How does a binder cover a greasy patch of protein without stranding the polar groups scattered through it? This site on FabZ, the 3-hydroxyacyl-[acyl-carrier-protein] dehydratase of an unclassified Spirochaetota bacterium, mixes aromatic and aliphatic side chains with acidic ones and a stretch of beta strand. Burying the nonpolar parts is favorable, but burying a charge or a backbone amide is costly unless it finds a partner.

Here a nanobody takes on that surface through rounds of replacements, each made on the best design so far, called the reference. All structures and outcomes come from computer prediction, and none has been measured at the bench.

The target sequence: MSIEEVKKYLPHRHPFLFIDRVTEIREDGLTAIKNVTGNEDYFMGHFPGYPVMPGVLQLEAMAQAGALFVIKKYDLGSKPVYFMAINKVKFRNQVVPGDTLRIEVNLERFGGKVARVHGKGFVGEKLTIEAEMIAMIER

The starting nanobody: DVQLQESGGGLVQAGGSLRLSCAASGSIDRFKLIGWWRQAPGKEREFVARIASGGMILLADSVKGRFTISIDSAENTLALQMNRLKPEDTAVYYCFAFNRRLYWGQGTQVTVSS

Structure prediction before any mutation:
């Protein structure tokens, strides 16, 4: 799934779209990537001489990947995913310029208008972020 | 240059309520993300809540049903209504905002006593 195909599902746009492409679609999950370059605006002032992708933005990338999976799996069109809860957020390794952040999301449960999705972020084999997300979906 | 200033922190009894506010220089509606993180003594910062563009809200499970995040466009402020407070909610609460860069406030102390 190319970036142009991602844009058909997600309403997010540059500079707030953090999914560059989907590399794998599974029955109960997907894998997406964000290429993290030296030109990212959020490195300005974060931090001088020590560029690190903010944890809040890693979390947002994961939420976008989770939303993308749910929208595609349940054929929701371009409807926004509302009201998500996040549990057990863990940050392990940093993400720096030149890294590719790989985000793996897997559906754990869907009932009514609520989907529970487990997410993990990686750079190579190093875990950067892990969380459990709860999305509210309006059909 | 964006400046964020939190207010509304303080000491409150368990089960009580507080309302935090975050004032931004310039229009608060320009941000793609705006929300709250908190840091308890000796712990890492913890996500609390955020509003994304389009009005999408994300809450940490630990505060779901007790905290409500909102934007007051007339006051140009972000608010966090905290109800049924617990001692484990004791922390410095930080406002954050993102459009192209990430901005943080200075923090406001919330202390919940038993």
């Amino acid at each position: 799934m190319s970036i142009e195909e991602v844009k058909k599902y997600l309403p997010h746009r540059h500079p707030f779209l953090f999914i560059d492409r989907v590399t794998e679609i599974r029955e109960d999950g997907l894998t997406a990537i964000k290429n993290v370059t030296g030109n990212e605006d959020y490195f300005m002032g974060h931090f001088p001489g020590y560029p690190v992708m903010p944890g809040v933005l890693q979390l947002e990338a994961m939420a976008q990947a989770g939303a993308l999976f749910v929208i595609k799996k349940y054929d929701l069109g371009s409807k926004p995913v509302y009201f998500m809860a996040i549990n057990k957020v863990k940050f392990r390794n940093q993400v720096v310029p030149g890294d590719t952040l790989r985000i793996e999301v897997n559906l754990e449960r869907f009932g009514g208008k609520v989907a529970r999705v487990h997410g993990k972020g990686f750079v190579g084999e190093k875990l950067t972020i892990e969380a459990e997300m709860i999305a509210m979906i309006e059909r | 240059d964006v400046q964020l200033q939190e207010s509304g922190g303080g000491l409150v009894q368990a089960g009580g309520s507080l309302r935090l506010s975050c004032a931004a220089s310039g229009s608060i509606d320009r941000f793609k993300l705006i929300g709250w993180w908190r840091q308890a003594p000796g712990k890492e910062r913890e996500f609390v809540a955020r509003i994304a563009s389009g009005g999408m809200i994300l809450l940490a499970d630990s505060v779901k049903g007790r905290f409500t995040i909102s934007i007051d466009s007339a006051e140009n402020t972000l608010a966090l209504q905290m109800n049924r407070l617990k001692p484990e909610d004791t922390a410095v609460y930080y406002c954050f905002a993102f459009n192209r860069r990430l901005y943080w406030g200075q923090g406001t102390q919330v202390t919940v006593s038993s």

Residues are numbered sequentially along each chain, without an antibody numbering scheme. At the outset, the binder's CDR1 loop lies on target Phe16, CDR2 meets Glu60 and the strand around Ile86, and CDR3 reaches Asp41 and Met44. The binder's framework also contributes, with Trp37 and Trp104 against target Val56.

Round 1 makes the replacements L33E and I57L. Binder Leu33 rests against target Phe16 and Glu60, while binder Ile57 only grazes Phe83 and Met84. Predicted binding is much weaker, and the variant cannot be placed reliably on the target. A glutamate at position 33 would sit beside an aromatic ring and another acid, a plausible mismatch, though its effect cannot be separated from that of I57L.

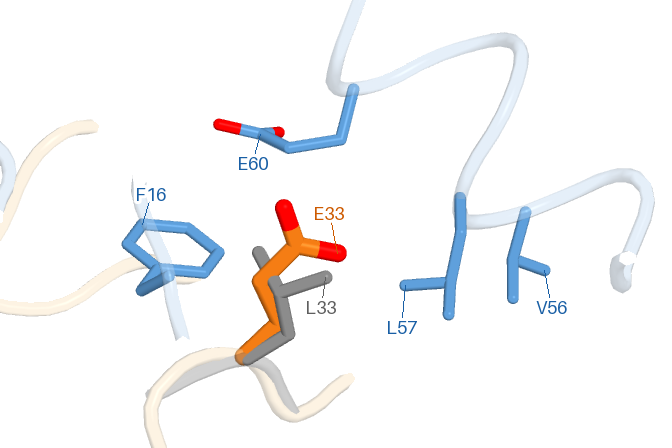
L33E, overlaid on the reference pose near target Phe16 and Glu60, with the old side chain in gray, the new one in orange and target residues in blue. Only one of the repeated predictions is pictured each time, with dashes for its possible hydrogen bonds; some don't hold up in repeat predictions, and the text doesn't count them.

Round 2 tries M56F and L59I, both in CDR2. Binder Met56 skims target Pro80, Val81 and Tyr82, and binder Leu59 shares a backbone hydrogen bond with target Ile86. The variant is predicted to bind better and becomes the reference. Phe56 now settles against Pro80 and Tyr82, while Ile59 keeps the backbone bond. A flat ring suits proline and tyrosine surfaces, and beta-branched isoleucine favors strand geometry, so either replacement could be helping.

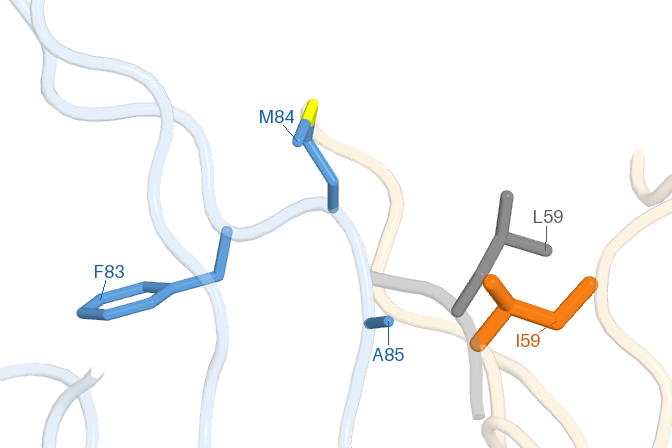
L59I beside target Phe83, Met84 and Ala85.

Round 3 pairs L58S with F98H. Binder Leu58 lies across target Phe83, Ala85 and Ile86, and binder Phe98 nestles among Phe16, Phe18 and Leu57. This design is predicted to bind far worse, with no dependable pose to inspect. Both replacements put polar groups into nonpolar surroundings, which probably sacrifices hydrophobic burial.

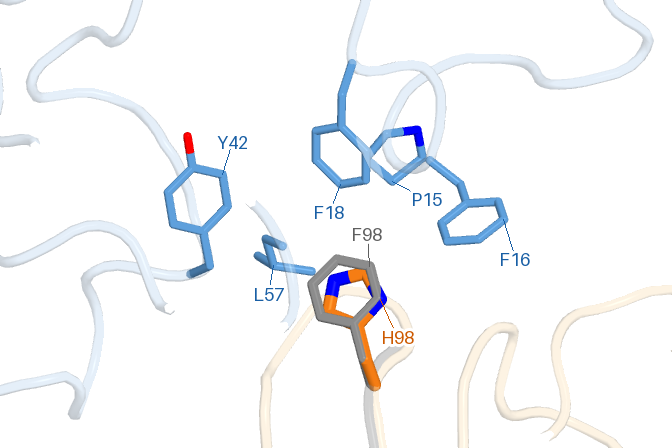
F98H, superimposed on the reference pose among target Phe16, Phe18 and Leu57.

Round 4 brings I59Y and R101W. Binder Ile59 bonds to the backbone of target Ile86, while binder Arg101 leans on target Met44 and hydrogen bonds to its backbone. Predicted binding falls sharply, and the arrangement of the complex becomes uncertain. Either bulky ring might be hard to fit, and tryptophan lacks the flexible reach of arginine.

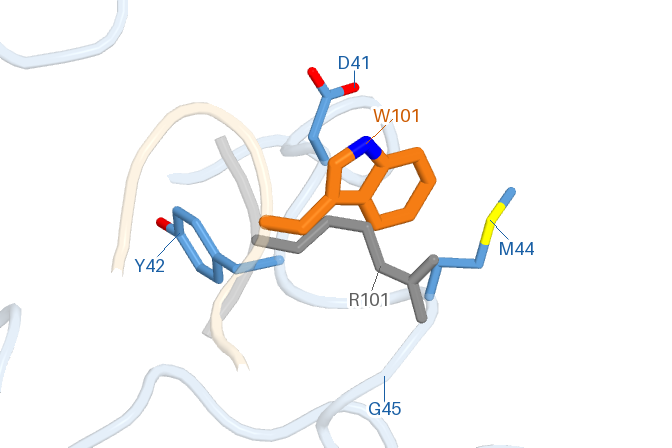
R101W next to target Asp41, Tyr42, Met44 and Gly45.

Round 5 changes two CDR3 neighbors with R100K and R101Y. Arg100 forms a salt bridge with target Asp41 and a backbone hydrogen bond with Tyr42, and Arg101 holds Met44. The outcome is much weaker predicted binding. Lys100 keeps the salt bridge and Tyr101 touches Asp41 and Met44, but the hydrogen bonds to the Tyr42 and Met44 backbones disappear. New contacts elsewhere, including binder Phe98 with Tyr42, do not compensate, which suggests that this loop needs more than a matching charge.

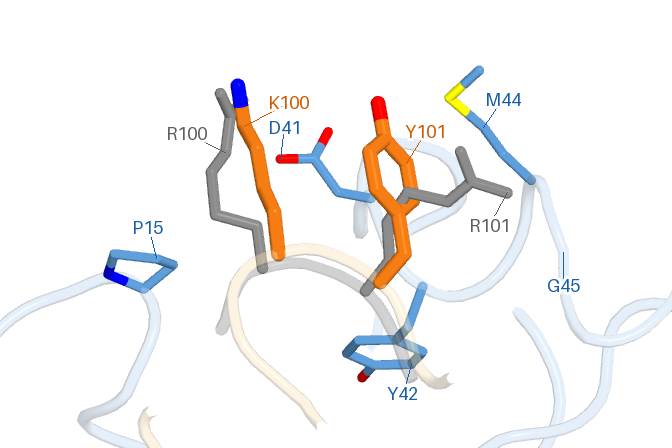
R100K and R101Y with target Pro15, Asp41, Tyr42 and Met44.

Round 6 introduces F56V and I59A. Binder Phe56 covers target Pro80 and Tyr82, and Ile59 pairs with the target backbone at Ile86. The variant is predicted to bind much worse, and its position is unresolved. Smaller side chains probably leave surface uncovered, and alanine is less inclined than isoleucine to form a strand.

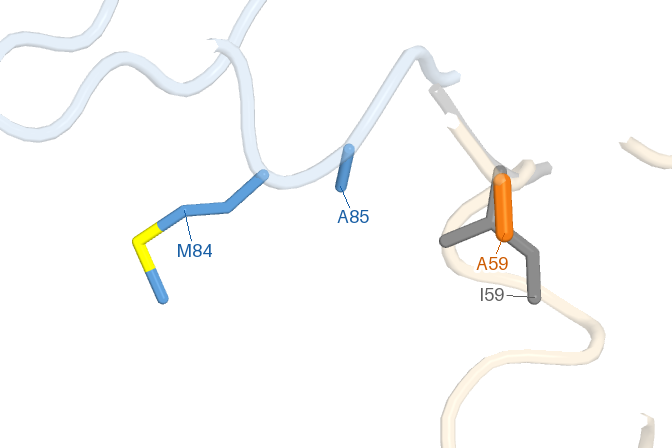
I59A alongside target Met84 and Ala85.

Round 7 combines R50K and R100H. Both binder arginines make salt bridges, Arg50 with target Glu60 and Arg100 with target Asp41. Predicted binding is far weaker, and no trustworthy complex emerges. Lysine keeps the charge but lacks arginine's broad hydrogen-bonding head, while histidine is shorter and mostly neutral, so either bridge could suffer.

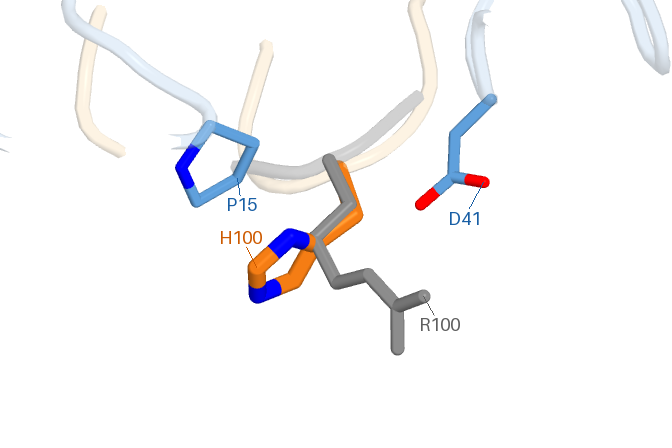
R100H near target Pro15 and Asp41.

Round 8 tests K32Y and R101E. Binder Lys32 lies against target Phe16, and Arg101 contacts target Met44 and its backbone. Predicted binding is stronger, so both replacements join Phe56 and Ile59 in the reference. Tyr32 spans target Pro15 as well as Phe16, and Glu101 stays on Met44 while hydrogen bonding to the backbone of Gly45. Elsewhere, binder Ile59 adds a backbone bond to target Met84, and binder Phe98 reaches Tyr42. Broader aromatic coverage and fuller strand pairing may explain the gain, though neither replacement can take sole credit.

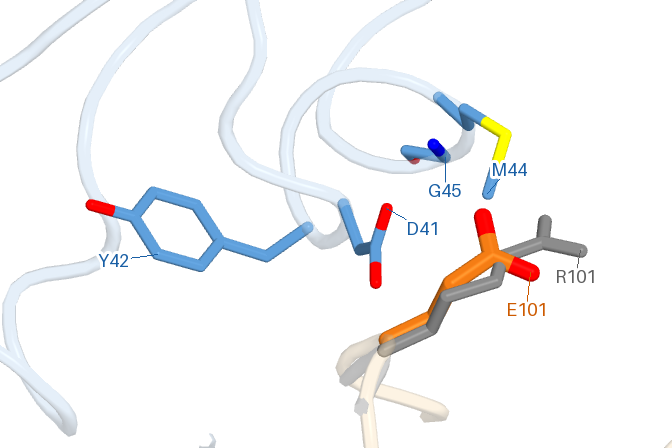
R101E beside target Asp41, Tyr42, Met44 and Gly45.

Round 9 makes Y32I and E101R. Binder Tyr32 covers target Pro15 and Phe16, and Glu101 engages target Met44 and Gly45. The design is predicted to bind worse. Ile32 touches the same partners and Arg101 still meets Met44, but without a hydrogen bond. Binder Phe98 also loses Phe16 and Tyr42, and binder Leu58 loses Ala85. The cost may lie in this wider loosening, which cannot be assigned to one replacement.

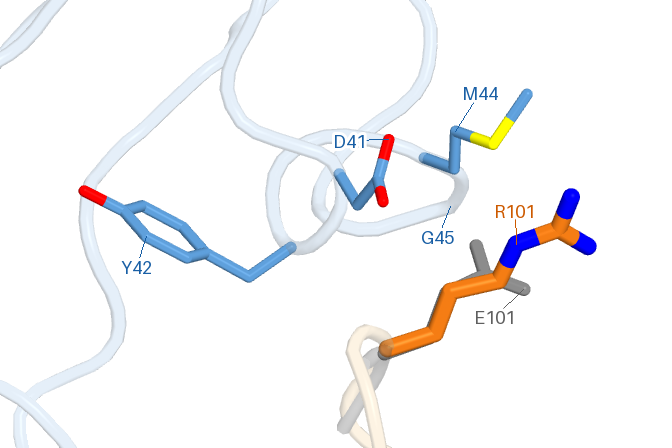
E101R with the target loop around Met44 and Gly45.

Round 10 swaps isomers with L33I and I59L. Binder Leu33 touches target Phe16 and Glu60, and Ile59 bonds to the target backbone at Met84 and Ile86. Predicted binding drops steeply. Ile33 keeps Phe16 but loses Glu60, and binder Leu59 keeps only the bond to Ile86. Since size and greasiness hardly change, the likely cause is where each side chain branches.

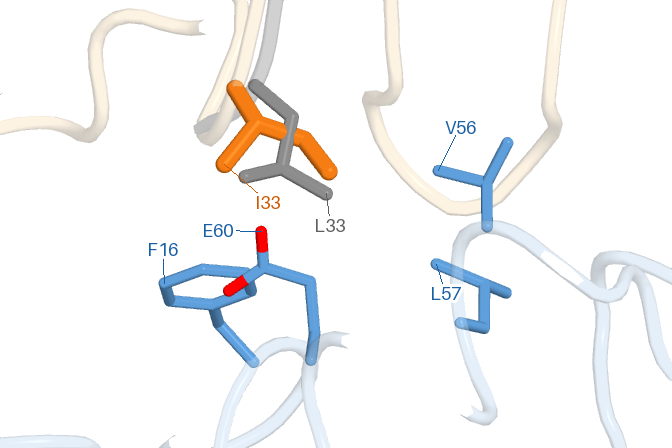
L33I among target Phe16, Val56, Leu57 and Glu60.

Round 11 tries R50N and L58F. Binder Arg50 pairs with target Glu60, and Leu58 sits on target Phe83, Ala85 and Ile86. The variant is predicted to bind far worse and yields no reliable pose. Short, neutral asparagine cannot form the salt bridge, and a rigid ring at position 58 may crowd the strand.

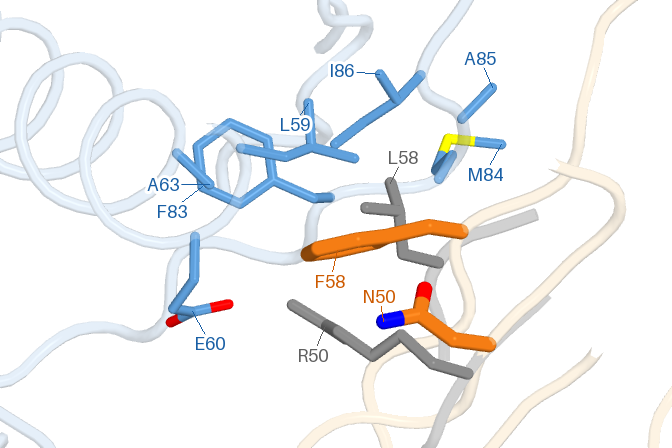
R50N and L58F facing target Glu60, Phe83, Ala85 and Ile86.

Round 12 applies F56N and R100P. Binder Phe56 rests on target Pro80 and Tyr82, while Arg100 touches target Pro15 in addition to bonding with Asp41 and Tyr42. Much weaker predicted binding follows, with the docking left in doubt. Asparagine gives up the aromatic surface, and proline removes both a charge and a backbone NH, any of which could matter.

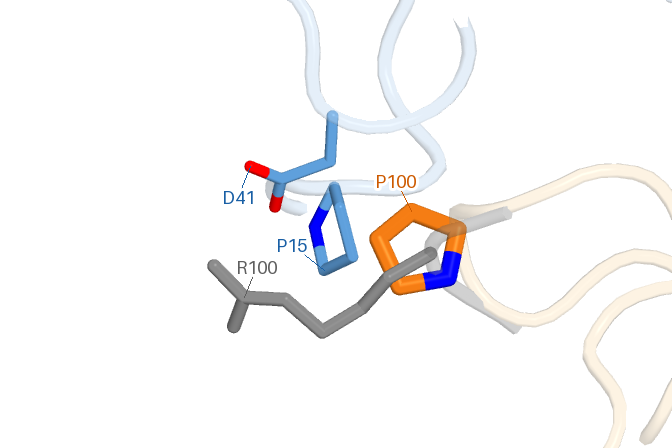
R100P, laid over the reference pose by target Pro15 and Asp41.

Round 13 couples L33E with R100V. Binder Leu33 adjoins target Phe16 and Glu60, and Arg100 bridges to target Asp41. Predicted binding is again far weaker, with no firm placement. Valine cannot pair with an acid, and a second poor result with Glu33 is consistent with repulsion from Glu60, without proving it.

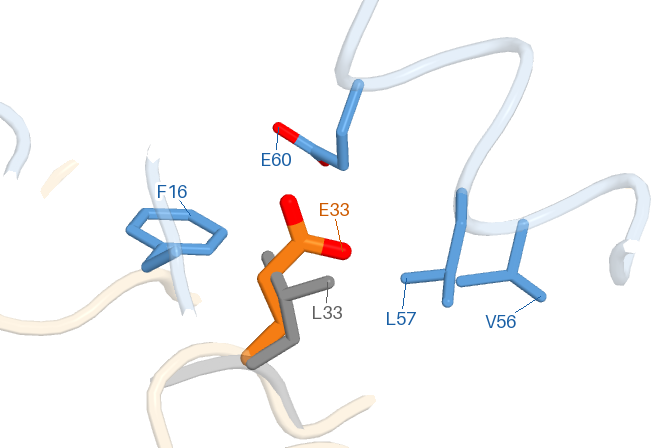
L33E, placed on the reference pose amid target Phe16, Val56, Leu57 and Glu60.

Round 14 introduces S53D and R100L. Binder Ser53 just brushes target Phe16, while Arg100 engages target Pro15, Asp41 and Tyr42. The design is predicted to bind much worse, and its contacts cannot be read with confidence. Leucine mimics only the nonpolar stem of arginine, and both replacements make the binder more negative, which probably suits this site's acids poorly.

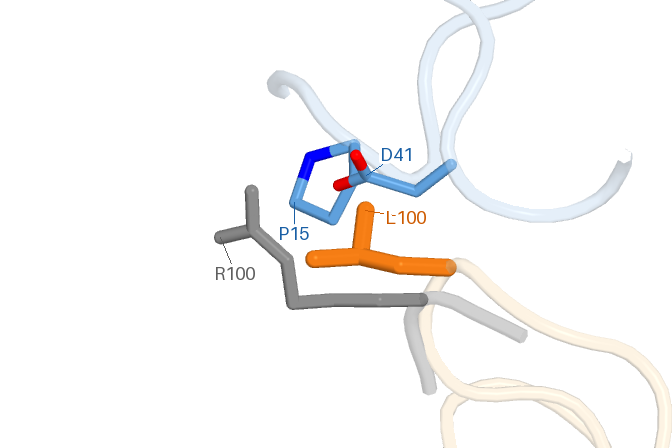
R100L, overlaid on the reference pose near target Pro15 and Asp41.

Round 15 makes L58I and F96W. Binder Leu58 fits against target Phe83, Ala85 and Ile86, and binder Phe96 against target Val56. Predicted binding weakens greatly, leaving no credible pose. Both positions stay hydrophobic, so altered branching or added bulk is a reasonable suspect, but there are no contacts to confirm it.

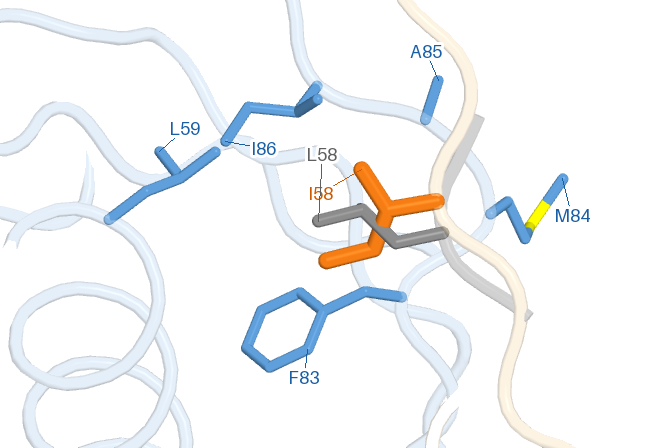
L58I beside target Leu59, Phe83, Ala85 and Ile86.

Round 16 pairs E101R with L102V. Binder Glu101 contacts target Met44 and the Gly45 backbone, and Leu102 lies on target Pro54 and Val56. The variant is predicted to bind better and becomes the reference. Arg101 regains its hydrogen bond to the Met44 backbone, and Val102 keeps Pro54 while trading Val56 for Leu57, although binder Phe98 loses Tyr42. E101R also appeared in the weaker design of round 9, so the gain may come from the shorter valine or from how the two neighbors fit together.

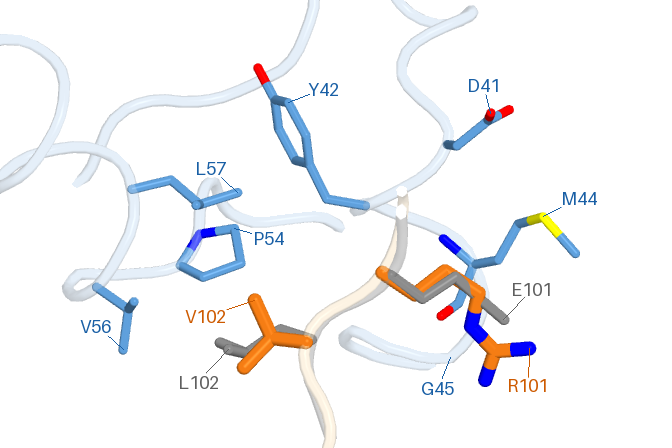
E101R and L102V with target Met44, Gly45, Pro54, Val56 and Leu57.

That design is the best overall and is predicted to bind far better than the starting nanobody. It carries K32Y, M56F, L59I and L102V, with position 101 back at its original arginine.

Its sequence: DVQLQESGGGLVQAGGSLRLSCAASGSIDRFYLIGWWRQAPGKEREFVARIASGGFILIADSVKGRFTISIDSAENTLALQMNRLKPEDTAVYYCFAFNRRVYWGQGTQVTVSS

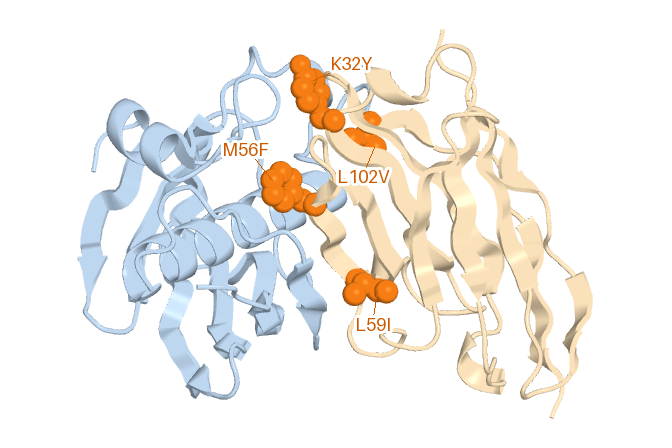
The whole final complex, with the target in pale blue, the binder in pale orange and the side chains that differ from the start as orange spheres.

The predictions favor a binder that pairs its CDR2 backbone with the target's strand. In the final model, binder Ile57, Ile59 and Asp61 hydrogen bond along target Tyr82, Met84 and Ile86, with leucine preferred between them at position 58. Aromatic rings at binder positions 32 and 56 suit the target's Pro15 and Phe16 and its Pro80 and Tyr82, respectively. Binder Leu33, Phe96, Phe98 and a compact Val102 cover the nonpolar patch around target Phe16, Val56 and Leu57, helped by the framework tryptophans.

For the target's acids, the favored partners are arginines, at position 50 for Glu60 and position 100 for Asp41. Position 101 accepts either charge, and does best as a flexible side chain that hydrogen bonds to the target backbone at Met44 or Gly45. Because the replacements come in pairs, each preference remains an inference. The predictions nonetheless argue against an acid at 33, small or polar residues in the hydrophobic contacts, large rings at 58, 59 or 101, and any loss of Arg50 or Arg100. Even an exchange between leucine and isoleucine deserves caution on this surface.